Binder design against a YwpF-like protein

A lysine, its long nonpolar stem tipped with a positive charge, stands among hydrophobic side chains on the strands of a YwpF-like family protein from Bacillaceae. That surface was the target for an 86-residue helical minibinder. All structures here were predicted, and every statement about binding was inferred from them, with nothing measured.

Target sequence: MKTFRLVSLMVLHQDEQPSRIEEIPLMDGLIINQEDGENSWIVEAFIEKSYKPIFEKAKQANTKLNLQVTISKKSNDPASLLGEVKIIKEMDNSVSVLLEGNLVPSRLNMAEIVLTDLIQQGLQGEGLLAEFKNRLQEKKKPIQN

Starting binder: NKVKKLRNLLKRKLIENGNLELLHVFIIGFRQVGPDGKIKFFRFFFKFIRNIIEFDDDDDEEIEELLDDDDDDDDDIFKKLLMKFL

Modelled complex:
């Protein structure tokens, strides 16, 4: 397993009209690549108590949160995580939230765009797969690898 | 260096065991103790969890070696931490 600093956390509220992005200020943060072949990651967010309701609501409703996380340095590209709130532990003035989910680099938004474009061009089957691979292989590796 | 090694070994073992509650308490506890208390926290936490999760003989020996240079002091603070979050 590999452990990194979580330096930025944002919640995308897709249930609102229009959709809203909320930054969750971190007092501290940790993100762990479990390296379990399932691409599963653990996120721990140490936050002010006023932000607890967002995570408590999702945990009670058993719904996942659409998150954007930035790892190690604030200048790094954010990654998307569809996170399940597993545990919430409250202290005097703060809350620690533990989440688990799959981390998707921002480049997978590019993958959707590329795939949509190739389908619109009429590519199918093996031709679609070959061109999709070619376009994605020109992209940079994720920063955390 | 000793602190970093122990932290990584204990985290790895907790993740491999799949016990998210213990992992969460470990992360919180590590954050709350000061630099001088890190090794004492690790000793107390390891003693507590070795009866709950399985350790390989190799991991157990490595952790014991890293912890072997201090006596156990009063652990009331660490007991209180575990009781609050477990």
């Amino acid at each position: 397993m590999k452990t990194f600093r979580l330096v930025s956390l944002m919640v995308l509220h897709q249930d609102e009209q229009p959709s809203r992005i909320e930054e969750i200020p971190l007092m501290d943060g940790l993100i762990i690549n479990q390296e379990d072949g399932e691409n599963s990651w653990i996120v721990e967010a140490f936050i002010e108590k006023s932000y607890k309701p967002i995570f408590e609501k999702a945990k009670q409703a058993n719904t996942k949160l659409n998150l954007q996380v930035t790892i190690s340095k604030k200048s790094n590209d954010p990654a998307s995580l569809l996170g399940e709130v597993k545990i919430i532990k409250e202290m005097d003035n703060s809350v620690s939230v533990l989440l688990e989910g799959n981390l998707v680099p921002s480049r997978l938004n590019m993958a959707e765009i590329v795939l949509t474009d190739l389908i619109q061009q009429g590519l199918q089957g093996e031709g679609l797969l070959a061109e999709f691979k070619n376009r994605l292989q020109e992209k940079k590796k994720p920063i955390q690898n | 260096n000793k602190v970093k090694k122990l932290r990584n070994l204990l985290k790895r073992k907790l993740i491999e065991n799949g016990n998210l509650e213990l992992l969460h308490v470990f992360i919180i506890g590590f954050r709350q103790v000061g630099p001088d208390g890190k090794i004492k926290f690790f000793r107390f936490f390891f003693k507590f969890i070795r009866n709950i999760i399985e350790f390989d003989d190799d991991d157990d020996e490595e952790i014991e070696e890293l912890l072997d240079d201090d006596d156990d002091d009063d652990d009331d603070i660490f007991k209180k931490l575990l009781m609050k979050f477990l």

The lysine is target K89. The binder's second helix lay across it and the neighboring strands, while the first helix reached target M1, T3, I32 and Q34. Each candidate made several swaps in the binder and was compared with the parent, the best design so far.

The first candidate was H24L+I27Y, in the second helix. H24 had touched target I87, K89, V97 and L98 and hydrogen-bonded to S96, while I27 lay against target L30 and E44. Predicted affinity was far lower, and no reliable pose emerged. Leucine cannot make the histidine's hydrogen bond, and tyrosine may have crowded the interface.

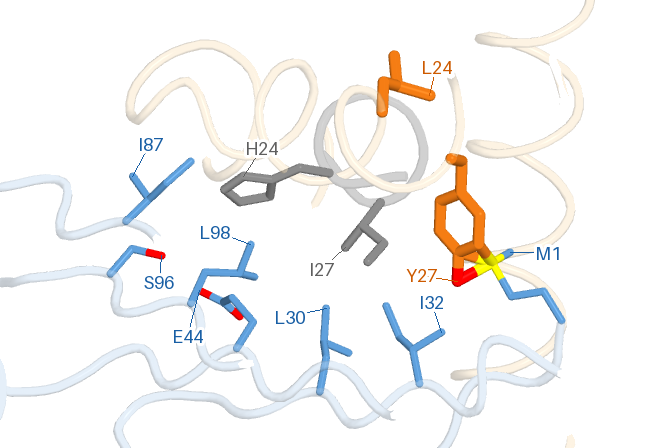
H24L+I27Y near target L30, E44, I87, S96 and L98, with old side chains gray, new ones orange and target residues blue. Throughout, dashed lines are the polar contacts of just the one model drawn; only those that persist from model to model count as bonds in the text.

Next came I15S+E21T+V25T+F85A. I15 had rested on target M1, I32 and Q34. E21, V25 and F85 all met target K89, through a salt bridge, packing and a backbone hydrogen bond respectively. The modelled interface deteriorated sharply, leaving the binder's placement uncertain. Losing both nonpolar surface and a charge pair was the likely cause.

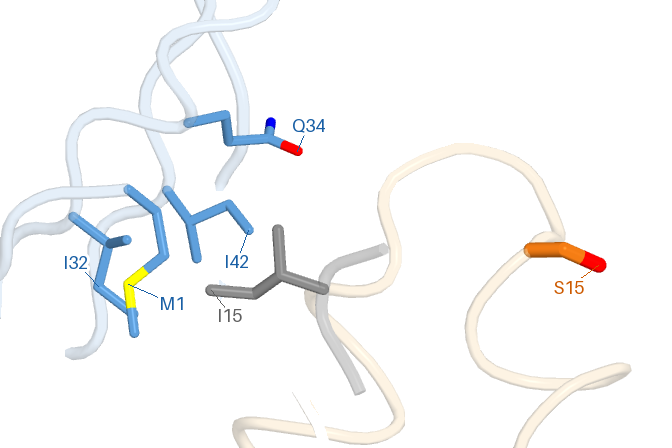
I15S laid onto the parent's pose, with target M1, I32, Q34 and I42.

R7F+N19Q changed a first-helix residue and a loop residue, neither in steady contact with the target. The pair was predicted to be beneficial and became the parent. F7 settled against target L30, while Q19 made no lasting contact. Binder K11 also gained target I32, and I15 gained target I42. Better nonpolar coverage may explain the gain, though neither swap was tested alone.

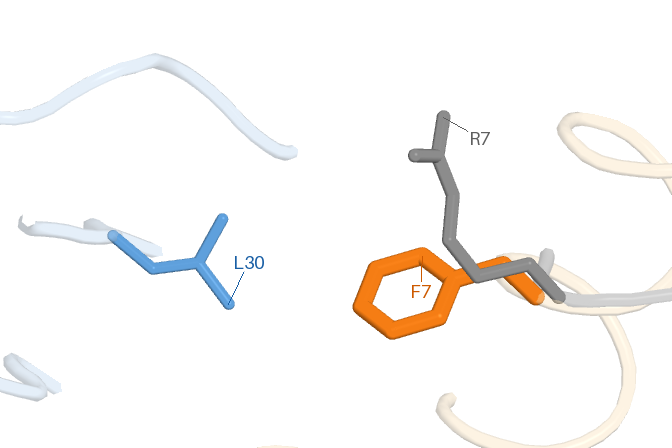
R7F beside target L30.

L20Y+H24S+I27H+Q32M reworked the second helix. L20 had leaned on target K86 and L98, H24 on the patch around target S96, and I27 on target L30 and E44; Q32 only grazed target M91. Predicted affinity decreased. Y20 hydrogen-bonded to target E100, and both S24 and H27 to target E44, but S24 kept only I87 of the histidine's partners. The new polar bonds apparently did not repay the lost packing.

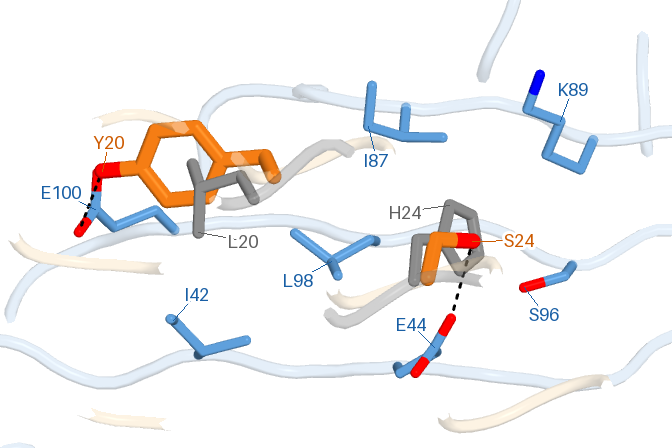
H24S and L20Y with target I42, E44, I87, K89, S96, L98 and E100.

F7V+I15F+L20M+L23M exchanged nonpolar residues. F7 had touched target L30, I15 the target pocket around I32, L20 target K86 and L98, and L23 target I42. The combination was computed to be unfavorable. The methionines kept the old contacts, but V7 lost L30 and F15 lost I32, suggesting that shape mattered as well as hydrophobicity.

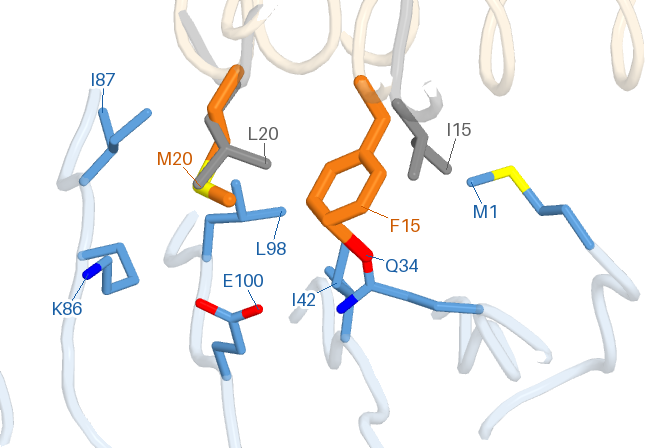
I15F and L20M with target M1, Q34, I42, K86, I87 and L98.

In F7R+K11F+I28L+P35E, F7 had covered target L30, K11 had touched target I32 and hydrogen-bonded to T3, and I28 had met target K89 and S96. P35 had no steady partner. The set was predicted to be neutral, and the parent stayed. F11 lay on target L30 and I32, perhaps standing in for the ring removed from position 7. L28 kept the isoleucine's contacts and added target M91.

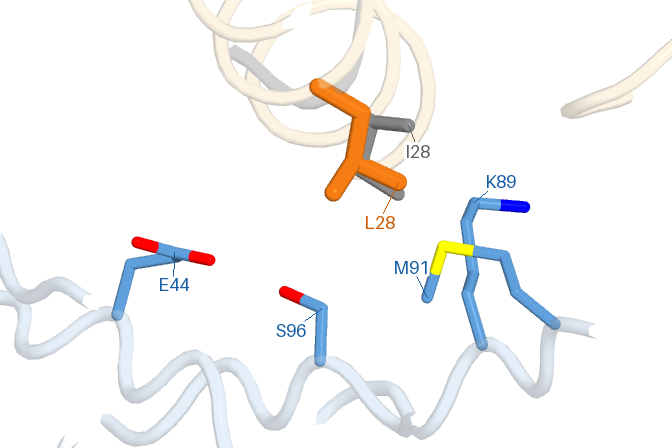
I28L with target E44, K89, M91 and S96.

K11N+L20I+E21K+Q32N altered the residues facing target T3 and I32, K86 and L98, I87 and K89, and, faintly, M91, in that order. Predicted affinity fell steeply. N11 and K21 hardly reached the target, and I20 kept only L98. Reversing the charge at position 21 removed the salt bridge and probably introduced repulsion from target K89.

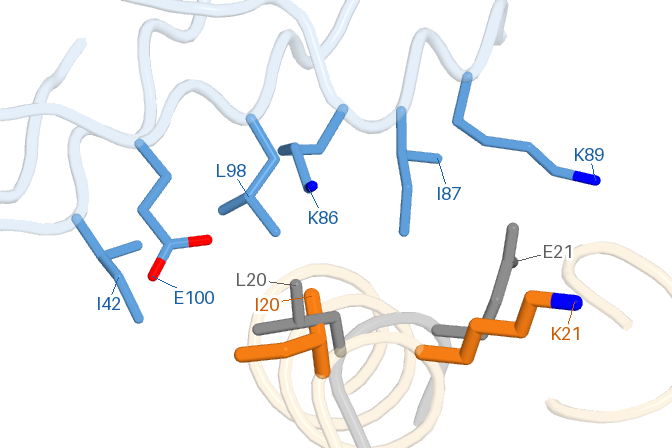
L20I and E21K with target I42, K86, I87, K89, L98 and E100.

N8R+K11L+Q32L+F42L followed. K11 had engaged target T3 and I32, N8 and Q32 had brushed target T3 and M91, and F42 had no steady contact. The modelled interface improved, and all four swaps were carried into the new parent. L11 gave up the hydrogen bond and nestled against target M1 and I32, while the other new residues made little or no contact. Leucine plausibly suited those nonpolar neighbors better than lysine, but its share of the gain was not isolated.

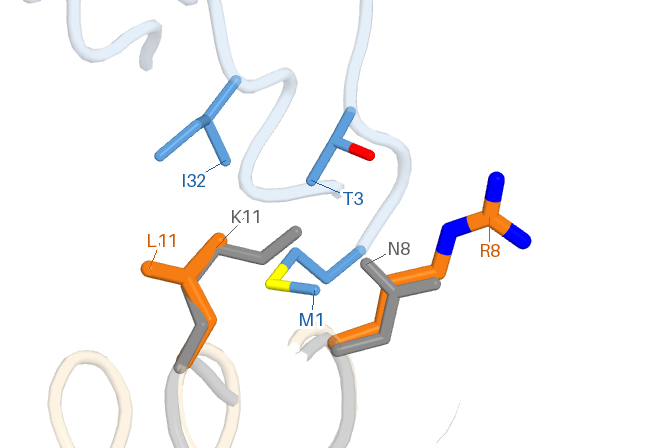
K11L and N8R with target M1, T3 and I32.

V25I+L86Q enlarged a residue lying against target K89 and changed the binder's terminal leucine, which had no steady partner. Predicted affinity was lower. I25 still touched K89 and Q86 stayed free, so the contacts did not explain the decline.

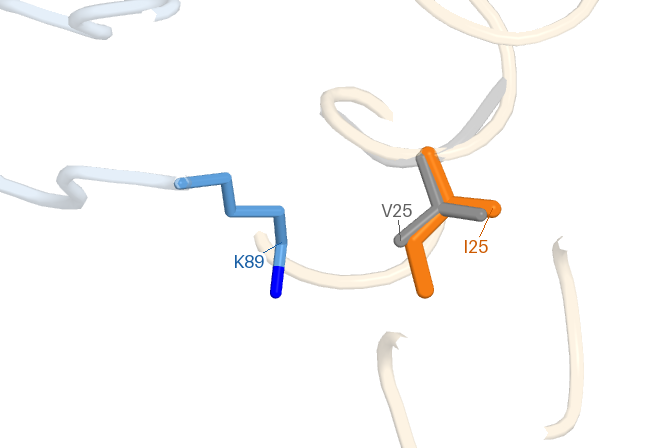
V25I beside target K89.

The next candidate was F7W+L20M+I28M+R31I. In this parent F7 only skimmed target L30, L20 touched target L98, and I28 met target K89 and S96. R31 lay on target F46 and formed salt bridges with D28 and E44. The swaps were predicted to be strongly deleterious, with no dependable pose. Isoleucine cannot balance the two acids, one plausible reason among several.

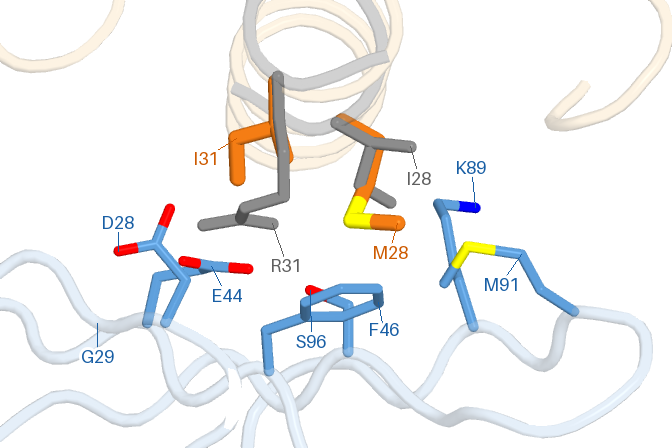
R31I and I28M laid onto the parent's pose, with target D28, E44, F46, K89, M91 and S96.

H24A+I28T shrank two residues that had both touched target K89 and S96. The modelled interface deteriorated greatly. A24 retained only target L98, and T28 reached only target M91. The smaller side chains probably left the middle of the interface underfilled, as well as forfeiting the hydrogen bond to S96.

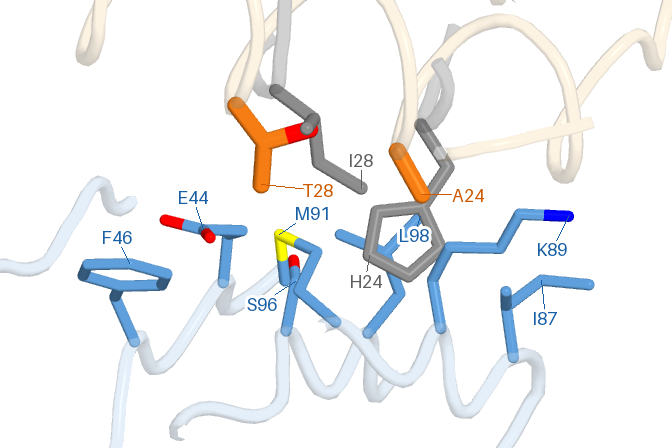
H24A+I28T with target I87, K89, M91, S96 and L98.

F7V+R8N+H24W+R31K combined two residues at the fringe, near target L30, M1 and T3, with the histidine at target S96 and the arginine at target D28 and E44. Predicted affinity decreased drastically, and the complex could not be modelled with confidence. Tryptophan may have been too large for the histidine's site, and lysine lacks arginine's broad hydrogen-bonding head.

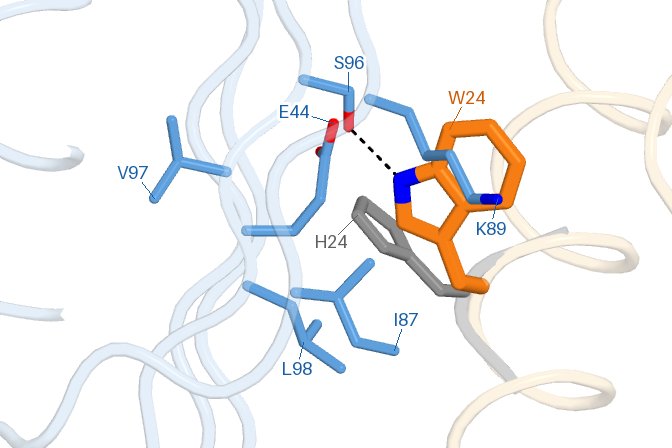
H24W with target E44, I87, K89, S96, V97 and L98.

I15R+L20I+R31M+F85Y replaced residues facing the target's I32 pocket, L98, the D28 and E44 pair, and K89 and M91, respectively. It was computed to be highly unfavorable and gave no trustworthy pose. A charge had entered a largely nonpolar pocket while another had left an acidic patch, and either could have been costly.

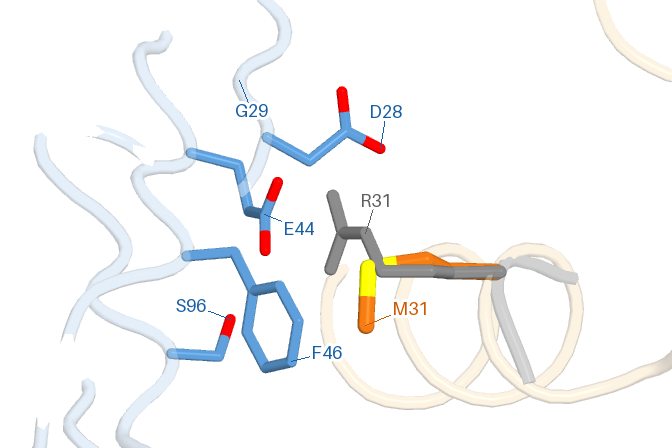
R31M laid onto the parent's pose, with target D28, E44 and F46.

R43K+L86Q changed a third-helix residue and the terminal leucine, neither steadily touching the target. The pair was predicted to be deleterious. The new residues also made no lasting contact, leaving no explanation at the interface. L86Q had now appeared in two declines, which cast suspicion on it without isolating it.

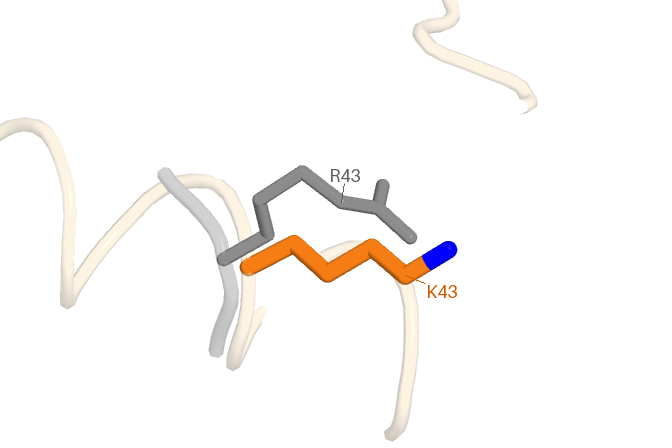
R43K, with no target residue close enough to be drawn.

F7Y+E21Q+I28L+R31K made chemically conservative swaps. F7 had grazed target L30, I28 had touched target K89 and S96, and E21 and R31 had held salt bridges to target K89 and to D28 and E44. Predicted affinity was much lower. The binder shifted, and none of the new residues held a steady contact. Since I28L had earlier been part of a neutral set, disruption of the salt bridges seemed the likelier cause.

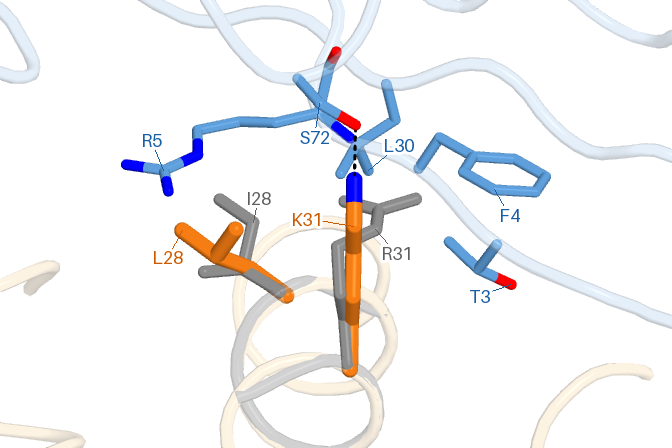
R31K and I28L, with the parent laid onto the new pose, near target T3, F4, R5, L30 and S72.

L11Y+R12Y+L23M+I27F added bulk. L11 had touched target M1 and I32, R12 target M1, L23 target I42, and I27 target L30 and E44. The modelled interface deteriorated severely. Y12 hydrogen-bonded to the backbone of target M1, and the other new residues reached additional partners, yet binder I15 lost target I32 and Q34. The rings may have pushed I15 from its seat despite their own new contacts.

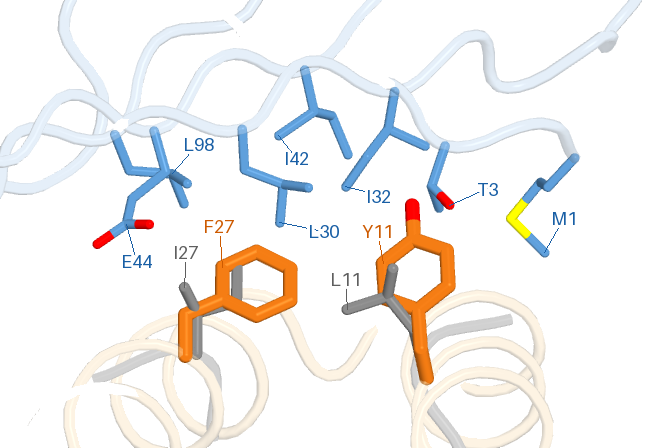
L11Y and I27F with target M1, T3, L30, I32, I42, E44 and L98.

I53V+K84R changed a loop residue and a fifth-helix residue, both without steady target contacts. Predicted affinity was essentially unchanged, and the parent was kept. R84 merely brushed target D92 and V53 stayed clear, consistent with mild swaps outside the main interface.

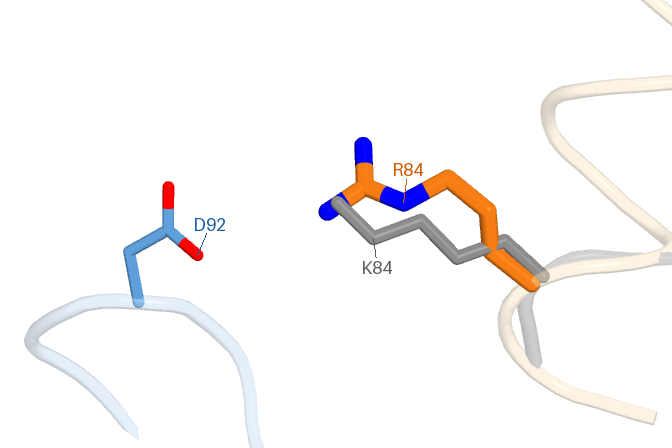
K84R near target D92.

In R12V+I15T+E21R+V25T, R12 had lain on target M1, I15 had filled the target's I32 pocket, and E21 and V25 had met target K89. The set was predicted to be heavily deleterious, and no convincing pose was found. Threonine probably weakened the nonpolar packing, while arginine put a like charge beside K89.

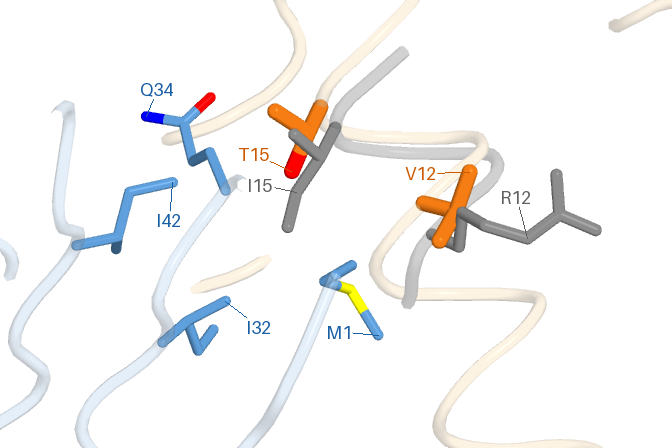
I15T and R12V laid onto the parent's pose, with target M1, I32, Q34 and I42.

The best design overall carried R7F+N8R+K11L+N19Q+Q32L+F42L. Its predicted affinity was higher than that of the starting binder, and its interface was modelled with confidence.

Final binder: NKVKKLFRLLLRKLIENGQLELLHVFIIGFRLVGPDGKIKFLRFFFKFIRNIIEFDDDDDEEIEELLDDDDDDDDDIFKKLLMKFL

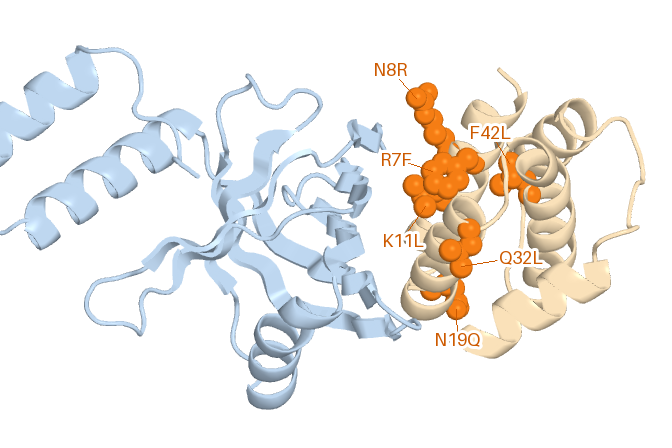
The final complex, with the target pale blue, the binder pale orange and side chains that differ from the start as orange spheres.

Because swaps came in groups, the preferences at single positions remain inferences. The predictions favor a second helix with histidine at 24, packing across the strands and hydrogen-bonding to target S96, between glutamate at 21 for target K89 and arginine at 31 for target D28 and E44. Around these they favor aliphatic side chains of moderate size: binder L20 on target L98, L23 on I42, I27 on L30, and V25 and I28 on K89, which binder F85 also meets. On the first helix they favor L11 and I15 over the nonpolar patch of target M1, I32 and I42.

The predictions argue against removing or reversing the paired charges, resizing H24, putting polar residues at binder position 15, or crowding in several aromatic rings. They also advise care with residues that make no contact, such as binder L86, and against assuming that extra contacts mean a better fit.